# Mutating a minibinder against an archaeal DUF3786 protein

The target was a DUF3786 domain-containing protein from a Thermoproteota archaeon.

Target sequence: MGLLVAELLDIRGKLGFGSEISVLGYVIDPESMEVKDSFGWEVSEDVKRAILGILERYSRAEDIGVSGRLVNFRGLLGGSACYGVFYKEVIQPIVRVFGSSPRKLVEAGRRLGCRELSYGDASIELKPLPRVPLVYSVWRGDEELPPSANVLFDSTVTHYLPIEDIEALCEISTWRLCRLASTL

Starting binder sequence: MSEEREREREVRRRFWRALKKVLEEDFAEYKERRRLLGLDEDDDEENFDTFEEFLERFGQEILADFELYKIEFRELHGSDDLEDFVEFFLR

The two are predicted to dock like this:
Amino acid sequence: MGLLVAELLDIRGKLGFGSEISVLGYVIDPESMEVKDSFGWEVSEDVKRAILGILERYSRAEDIGVSGRLVNFRGLLGGSACYGVFYKEVIQPIVRVFGSSPRKLVEAGRRLGCRELSYGDASIELKPLPRVPLVYSVWRGDEELPPSANVLFDSTVTHYLPIEDIEALCEISTWRLCRLASTL
Amino acid sequence: MSEEREREREVRRRFWRALKKVLEEDFAEYKERRRLLGLDEDDDEENFDTFEEFLERFGQEILADFELYKIEFRELHGSDDLEDFVEFFLR
């Protein structure tokens, strides 16, 4: 507990963070280790534990920036073994919520500070962590094409986080987008 | 939808048709391998009884990477031409 607080205080001004430590609209107080939801929703213990653990491991990485080169989840170190969970917990929910209304992805993402991209019928870049961008894209289905979705990563992502954290971050990010979409 | 987006959607349909054709062959091989080897459902491997299940799982994954394959094609061949991309993939 004391070591994590020291690491969170140490991360301000590092690895792309400014004075505020925030992940997907969750604001972390490095003094108390409280995690508050900027949307006013209750923060589950599971989400708090995941975010603090992700921040701890991210804080230990050397800042090498990002490459700007996109890769898919299966192409990440450890990604093939975890792909089933990623498909079920990340891709399928995106298709279910946004597949018939891709523009809702952009609307929901703006509430998390996304940058709109030009992939697919709708696409956004989210930065849950400053050096870990996630690129979401959605293709609307039609009479022949199924709806589809993807999340792409910077090729440097496994330098910052192990595959389990990357997958967890995607789950939290996706759940946040889906919940925000329901309020539209 | 713009004319540019509609052209891209038509190219995506061609990509999907080609992909389904390839996956039909892959599924036939998968089924024959399963039959010959007697694969156990308790293995860590996913099991598929119908082509529709197989297509949903693997077709969706590949279709989702359409943008990435276009980027890779451009890097490998120096082309943004969607027709050239689909012709390359179809082979």

All structures and binding outcomes described here were computed, and none was measured.

## Candidate 1

With Arg5Leu/Leu68Trp, the binder was predicted to grip the target about as well as the starting design, which remained the baseline. In helix 1, Leu5 gave up arginine's hydrogen bond to the backbone of target Gly120 and rested against Gly120 and Trp139 instead. In helix 2, Trp68 met target Val71 and Asn72, just as leucine had, so the larger ring found no new partner.

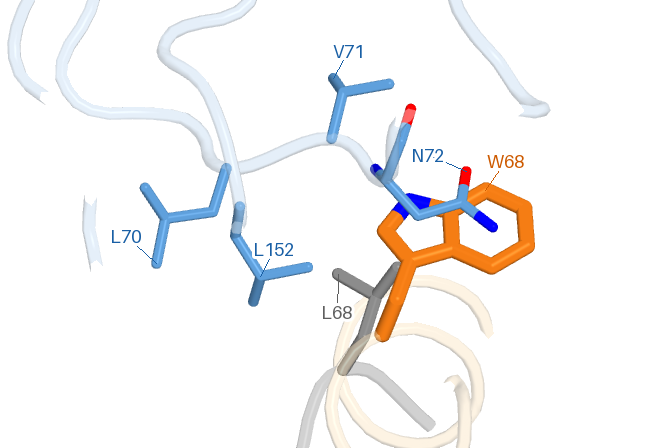
Leu68Trp near target Leu70, Val71, Asn72 and Leu152, with the old side chain gray, the new one orange and target residues blue. Here and below, any dashes link polar atoms that lie close in one sampled model; only those that persist from model to model count as bonds in the text.

## Candidate 2

The Arg57Gln/Leu63Glu variant was expected to bind less tightly than the baseline and was dropped. In helix 2, Gln57 escaped arginine's proximity to the like charge of target Arg74 but lost its contact with target Tyr83. Leu63 had nestled against target Leu145 and Pro146, whereas glutamate only grazed Ser148. A charged group probably suited that nonpolar patch poorly.

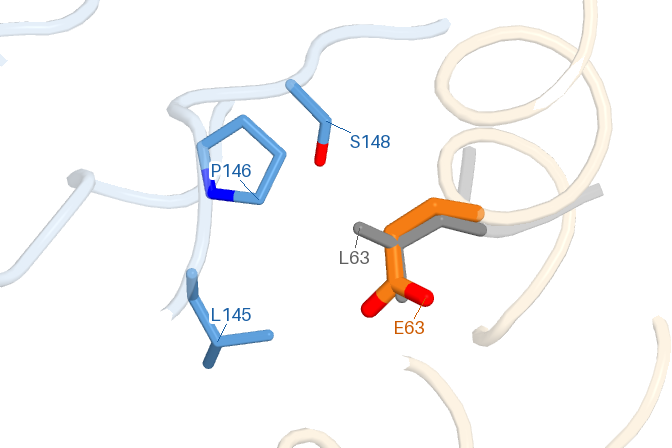
Leu63Glu beside target Leu145, Pro146 and Ser148.

## Candidate 3

Once mutated by Leu63Thr/Glu67Phe, the binder was predicted to bind less strongly, so the baseline stood. The shorter Thr63 no longer reached target Leu145 and Pro146. Phe67, also in helix 2, lay against target Tyr119 and Trp139, but glutamate had already done so. The lost leucine packing was a plausible cause, although the mutations were not separated.

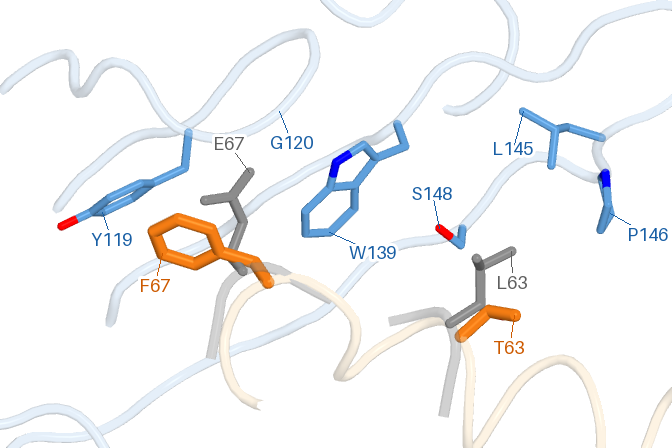
Glu67Phe and Leu63Thr with target Tyr119, Trp139, Leu145, Pro146 and Ser148.

## Candidate 4

With Phe51Tyr/Ala64Gly/Asp65Asn/Phe89Leu, the binder's modelled hold on the target tightened, and this candidate became the baseline. Gly64 kept the backbone hydrogen bond to target Asn150 while shedding alanine's packing there. Neutral Asn65 hydrogen-bonded to target Asn72 and Asn150, as aspartate had. Positions 51 and 89 made no lasting target contact before or after.

Nearby, binder Arg57 and Gln60 gained contact with target Tyr87, and Gln60 also with Ser148. Removing the methyl group at 64 may have let helix 2 settle differently, but no single mutation could be credited.

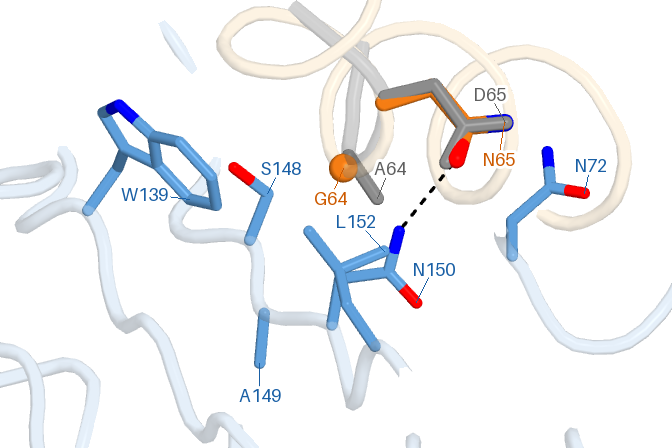
Ala64Gly and Asp65Asn near target Asn72, Ser148, Ala149, Asn150 and Leu152.

## Candidate 5

For the Arg5Glu/Arg9Lys/Glu61Leu/Leu63Lys mutant, predicted binding was greatly diminished, and it was discarded. The complex could not be modelled reliably, so only the old contacts offered clues. Binder Arg9 had formed salt bridges with target Asp121 and Asp142, Glu61 had paired with target Arg74, and Leu63 had leaned on target Pro146. Arg5 had only skimmed target Gly120 and Asp121, but a glutamate there could have repelled the aspartate.

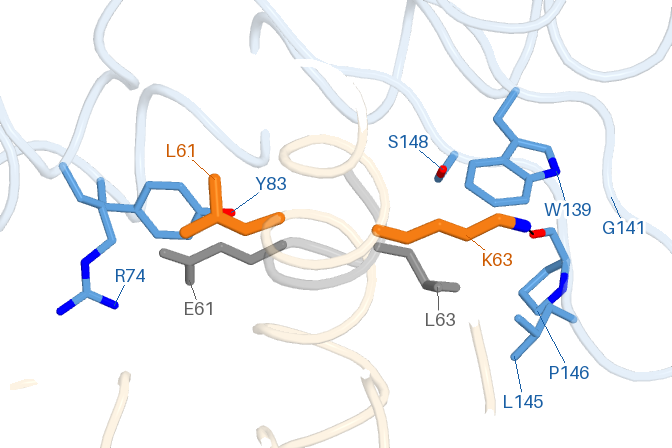
Leu63Lys and Glu61Leu with target Arg74, Tyr83, Leu145 and Pro146.

## Candidate 6

Against the baseline, Arg12Met/Gln60Arg likely tied on predicted binding and was not adopted. In helix 1, Met12 preserved the packing against target Trp139 and Leu145 without arginine's hydrogen bond to Ser148. This suggested that a long, flexible side chain supplied much of what the position needed. In helix 2, Arg60 exchanged glutamine's contacts with target Tyr87 and Ile91 for Val95 and a hydrogen bond to the Pro147 backbone, while still touching Ser148.

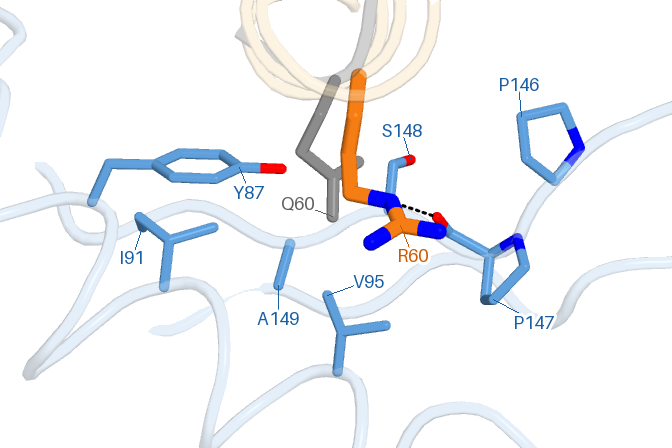
Gln60Arg among target Tyr87, Ile91, Val95, Pro147 and Ser148.

## Candidate 7

With Arg12Glu/Leu63Ile, the binder gripped the target worse in the prediction, and the baseline was kept. Glu12 still touched target Leu145 but lost Trp139 and the hydrogen bond to Ser148. It also brought negative charge toward a loop carrying target Asp142 and Glu144. Ile63 kept target Pro146 and added Trp139 and Ser148, yet this wider contact did not rescue the pair.

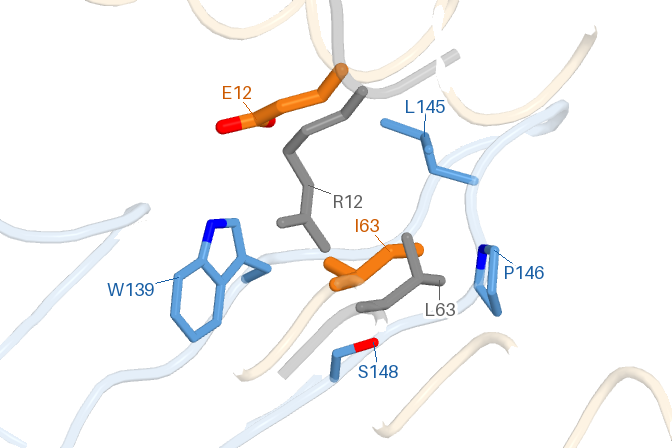
Leu63Ile and Arg12Glu with target Trp139, Leu145, Pro146 and Ser148.

## Candidate 8

The Arg9Gln/Glu61Ser variant was expected to bind less tightly than the baseline and was set aside. In helix 1, Gln9 retained the hydrogen bond to the backbone of target Arg140 and touched Leu145, but could not form salt bridges with Asp121 and Asp142. In helix 2, Ser61 stayed against target Tyr83 but lost the salt bridge to Arg74. Removing complementary charges from both helices probably accounted for the decline.

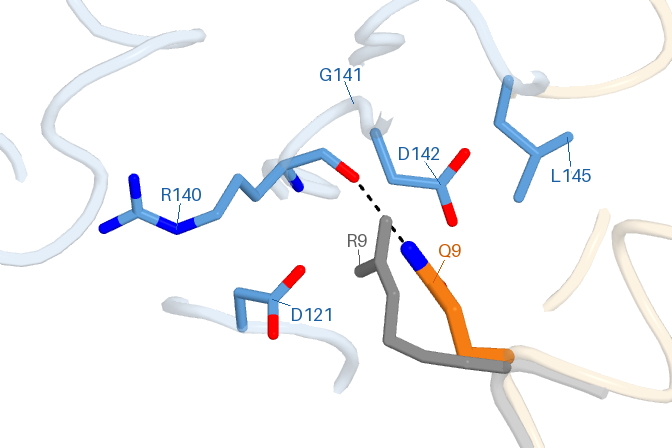
Arg9Gln beside target Asp121, Arg140, Asp142 and Leu145.

## Candidate 9

Once mutated by Arg12Leu/Arg13Phe/Glu61Phe/Leu63Met, the binder was predicted to bind less strongly, leaving the baseline in place. Leu12 and Phe13 kept the arginines' packing around target Trp139, Glu144 and Leu145, but lost the hydrogen bond to Ser148 and the salt bridge to Asp142, respectively. Phe61 lay against target Arg74 and Tyr83 with no charge to offer, and Met63 slipped off target Pro146. Nonpolar bulk apparently made a poor substitute for the charge pairs.

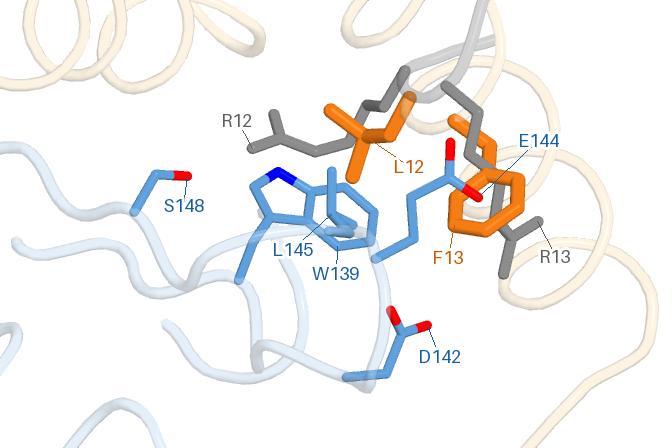
Arg13Phe and Arg12Leu with target Trp139, Asp142, Glu144, Leu145 and Ser148.

## Candidate 10

With Arg5Lys/Asp42Pro, the binder's computed hold was essentially unchanged, and neither mutation was carried forward. Lys5 hydrogen-bonded to the backbones of target Ser118 and Gly120, where arginine had made only glancing contact with Gly120 and Asp121. Such bonds compete with water and may add little. Position 42, in a binder loop, stayed clear of the target.

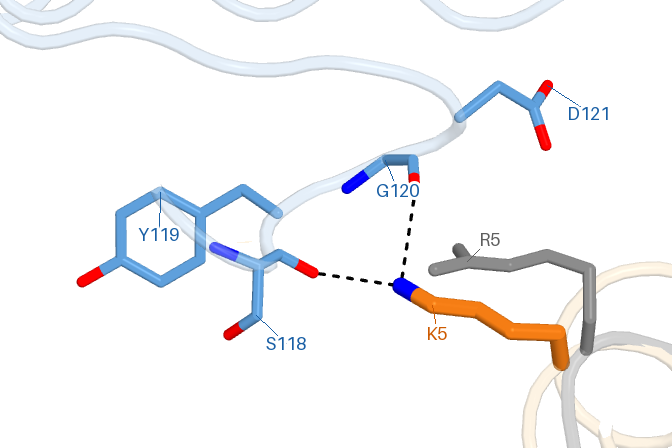
Arg5Lys near target Ser118, Tyr119, Gly120 and Asp121.

## Candidate 11

For the Glu46Asp/Glu61Ser mutant, predicted binding was diminished, and the baseline stayed. Shortening binder loop residue 46 removed only a faint touch on target Gly84. Ser61 hydrogen-bonded to target Tyr83 but again gave up the salt bridge to Arg74. Together with Candidate 8, this pointed to the glutamate's charge as worth keeping.

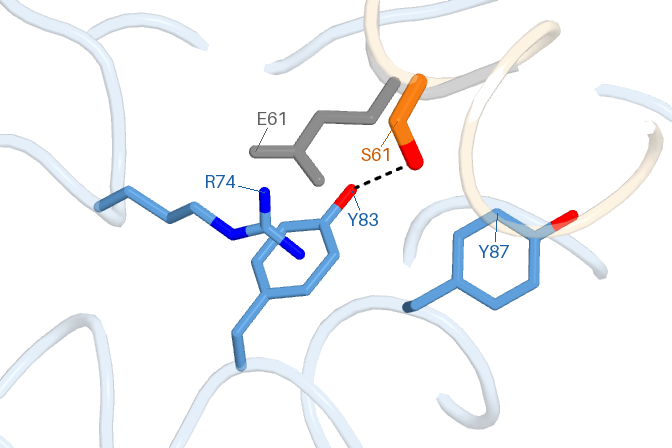
Glu61Ser with target Arg74, Tyr83 and Tyr87.

## Candidate 12

Against the baseline, Phe85Leu/Arg91Gln likely won on predicted binding, and it became the new baseline. Neither position 85 in helix 3 nor position 91 at the binder's C-terminus had a persistent target contact before or after. Binder Glu46 came to rest against target Gly84, but the contacts did not otherwise explain the gain.

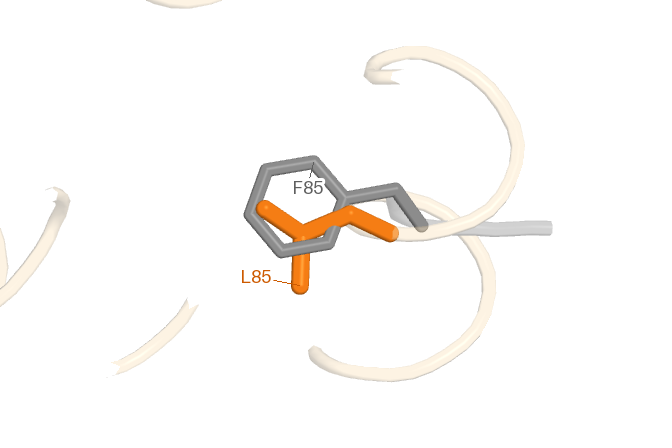
Phe85Leu, with no target residue close enough to be drawn.

## Candidate 13

With Asp26Glu/Glu56Leu, the binder was predicted to grip the target better, and both mutations joined the baseline. Position 26 in helix 1 remained outside the interface. In helix 2, Glu56 had brushed target Tyr87 and Gln92, whereas leucine brushed Tyr87 and Pro146. Binder Gln60 traded packing against target Tyr87 and Ser148 for a hydrogen bond to Tyr87. A nonpolar side chain may have suited the nearby tyrosine and proline, though such light contacts left the reason uncertain.

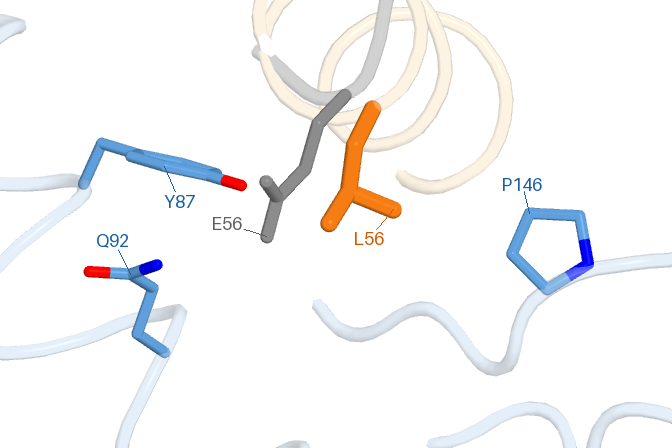
Glu56Leu near target Tyr87, Gln92 and Pro146.

## Candidate 14

The Glu72Gln/Glu87Ala variant was expected to bind about as well as the baseline and was not kept. These binder positions, in helices 2 and 3, did not engage the target with either set of side chains. Removing their negative charges made no evident difference.

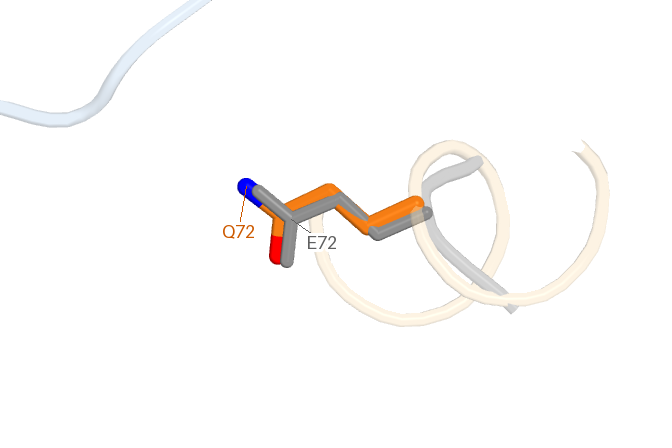
Glu72Gln, with no target residue within drawing distance.

## Candidate 15

Once mutated by Arg14Glu/Leu76Ala, the binder was predicted to bind about as strongly, so the baseline held. Neither position had a stable target contact before or after. The tolerated charge reversal at 14 suggested that helix 1 needed positive charge mainly where it faced the target.

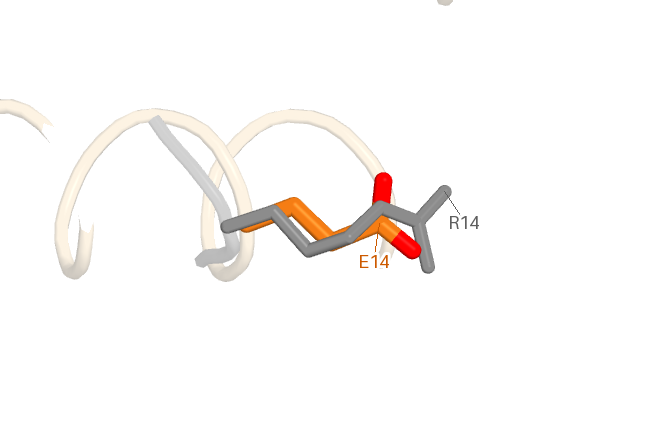
Arg14Glu, with no target residue near enough to show.

## Candidate 16

With Arg5Lys/Tyr69Ala, the binder's modelled hold loosened, and the candidate was dropped. Lys5 kept the hydrogen bonds that arginine by then made to the backbones of target Ser118 and Gly120, losing only the packing against Gly120. Binder position 69, in helix 2, had no regular target contact either way. Since Arg5Lys had been tolerated on an earlier baseline, the tyrosine may have been supporting the binder's own fold, but the contacts did not settle this.

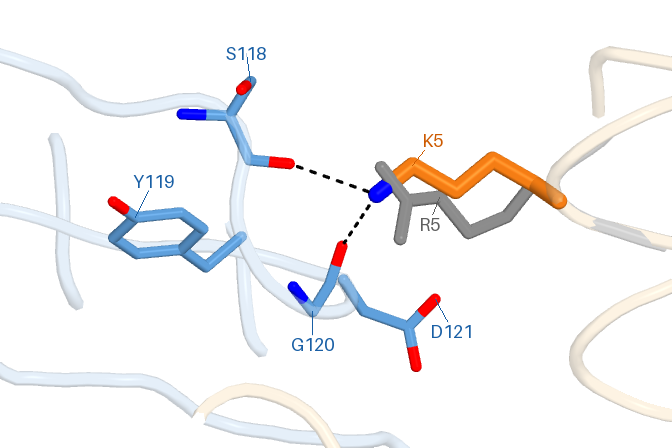
Arg5Lys alongside target Ser118, Tyr119, Gly120 and Asp121.

## Candidate 17

For the Arg17His/Gln60Met mutant, predicted binding was diminished, and the baseline remained. In helix 1, the shorter, mostly neutral His17 scarcely reached target Glu144, with which arginine had formed a salt bridge. Met60 lay against target Tyr87, Val95 and Ser148 but lacked glutamine's hydrogen bonds to Tyr87 and the Pro147 backbone. Binder Arg13 picked up a salt bridge to target Glu144, while Arg9 lost its link to Asp142. Either mutation could have been responsible.

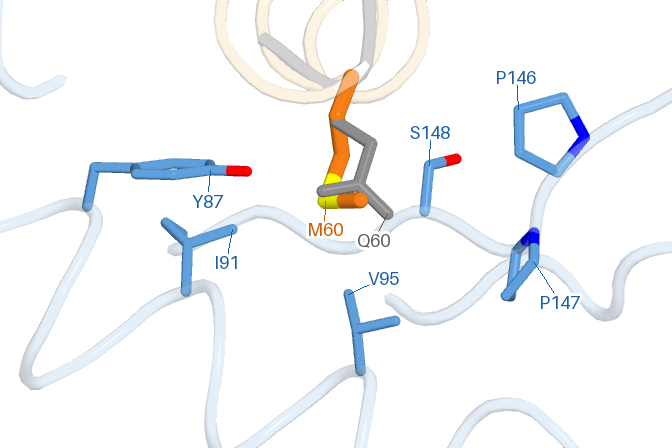
Gln60Met among target Tyr87, Val95, Pro147 and Ser148.

## Candidate 18

Against the baseline, Arg9Lys/Leu63Gly likely lost on predicted binding, by a large margin, and was discarded. Despite keeping a positive charge, Lys9 only grazed target Asp121, Arg140 and Asp142. Arginine's broad guanidinium group was probably better able to span these partners. Gly63 had no side chain to cover target Leu145 and Pro146, and glycine can also destabilize a helix. Binder Arg12 lost its hydrogen bond to target Ser148 as well.

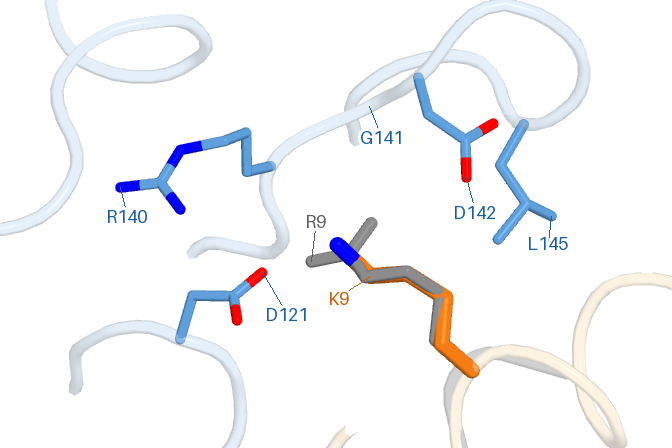
Arg9Lys with target Asp121, Arg140, Asp142 and Leu145.

## The final design

The best design was Candidate 13, which combined Asp26Glu/Phe51Tyr/Glu56Leu/Ala64Gly/Asp65Asn/Phe85Leu/Phe89Leu/Arg91Gln. It was predicted to bind far better than the starting design, with a confidently modelled interface.

Final binder sequence: MSEEREREREVRRRFWRALKKVLEEEFAEYKERRRLLGLDEDDDEENFDTYEEFLLRFGQEILGNFELYKIEFRELHGSDDLEDLVEFLLQ

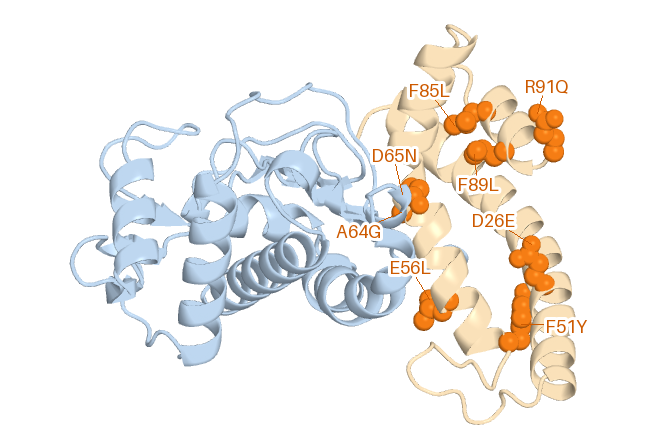
The whole final complex, with the target pale blue, the binder pale orange and side chains that differ from the start as orange spheres.

## What the target wanted

On binder helix 1, the predictions favored arginines at 9, 13 and 17, facing target Asp121, Asp142 and Glu144. Even lysine appeared inadequate at 9. Position 12 suited a long side chain, arginine or methionine, across target Trp139 and Leu145. Binder Trp16, which was never varied, lay along target Glu144 to Pro146, and position 5 tolerated leucine or lysine.

On helix 2, they favored Leu63 against target Leu145 and Pro146, Glu61 opposite target Arg74, and a hydrogen-bond donor at 60, glutamine or arginine, reaching the backbone of target Pro147. Gly64 and Asn65 fitted the patch formed by target Asn72 and Asn150. Aromatic replacements at binder positions 67 and 68 brought no evident benefit.

The changes to avoid were trading salt bridges for neutral contacts, placing acids on the target-facing side of helix 1, and replacing Leu63. Every candidate that altered Arg9, Glu61 or Leu63 had weaker predicted binding, though each carried other mutations too. The predicted gains came from combinations that kept these anchors and changed residues beside them or away from the interface.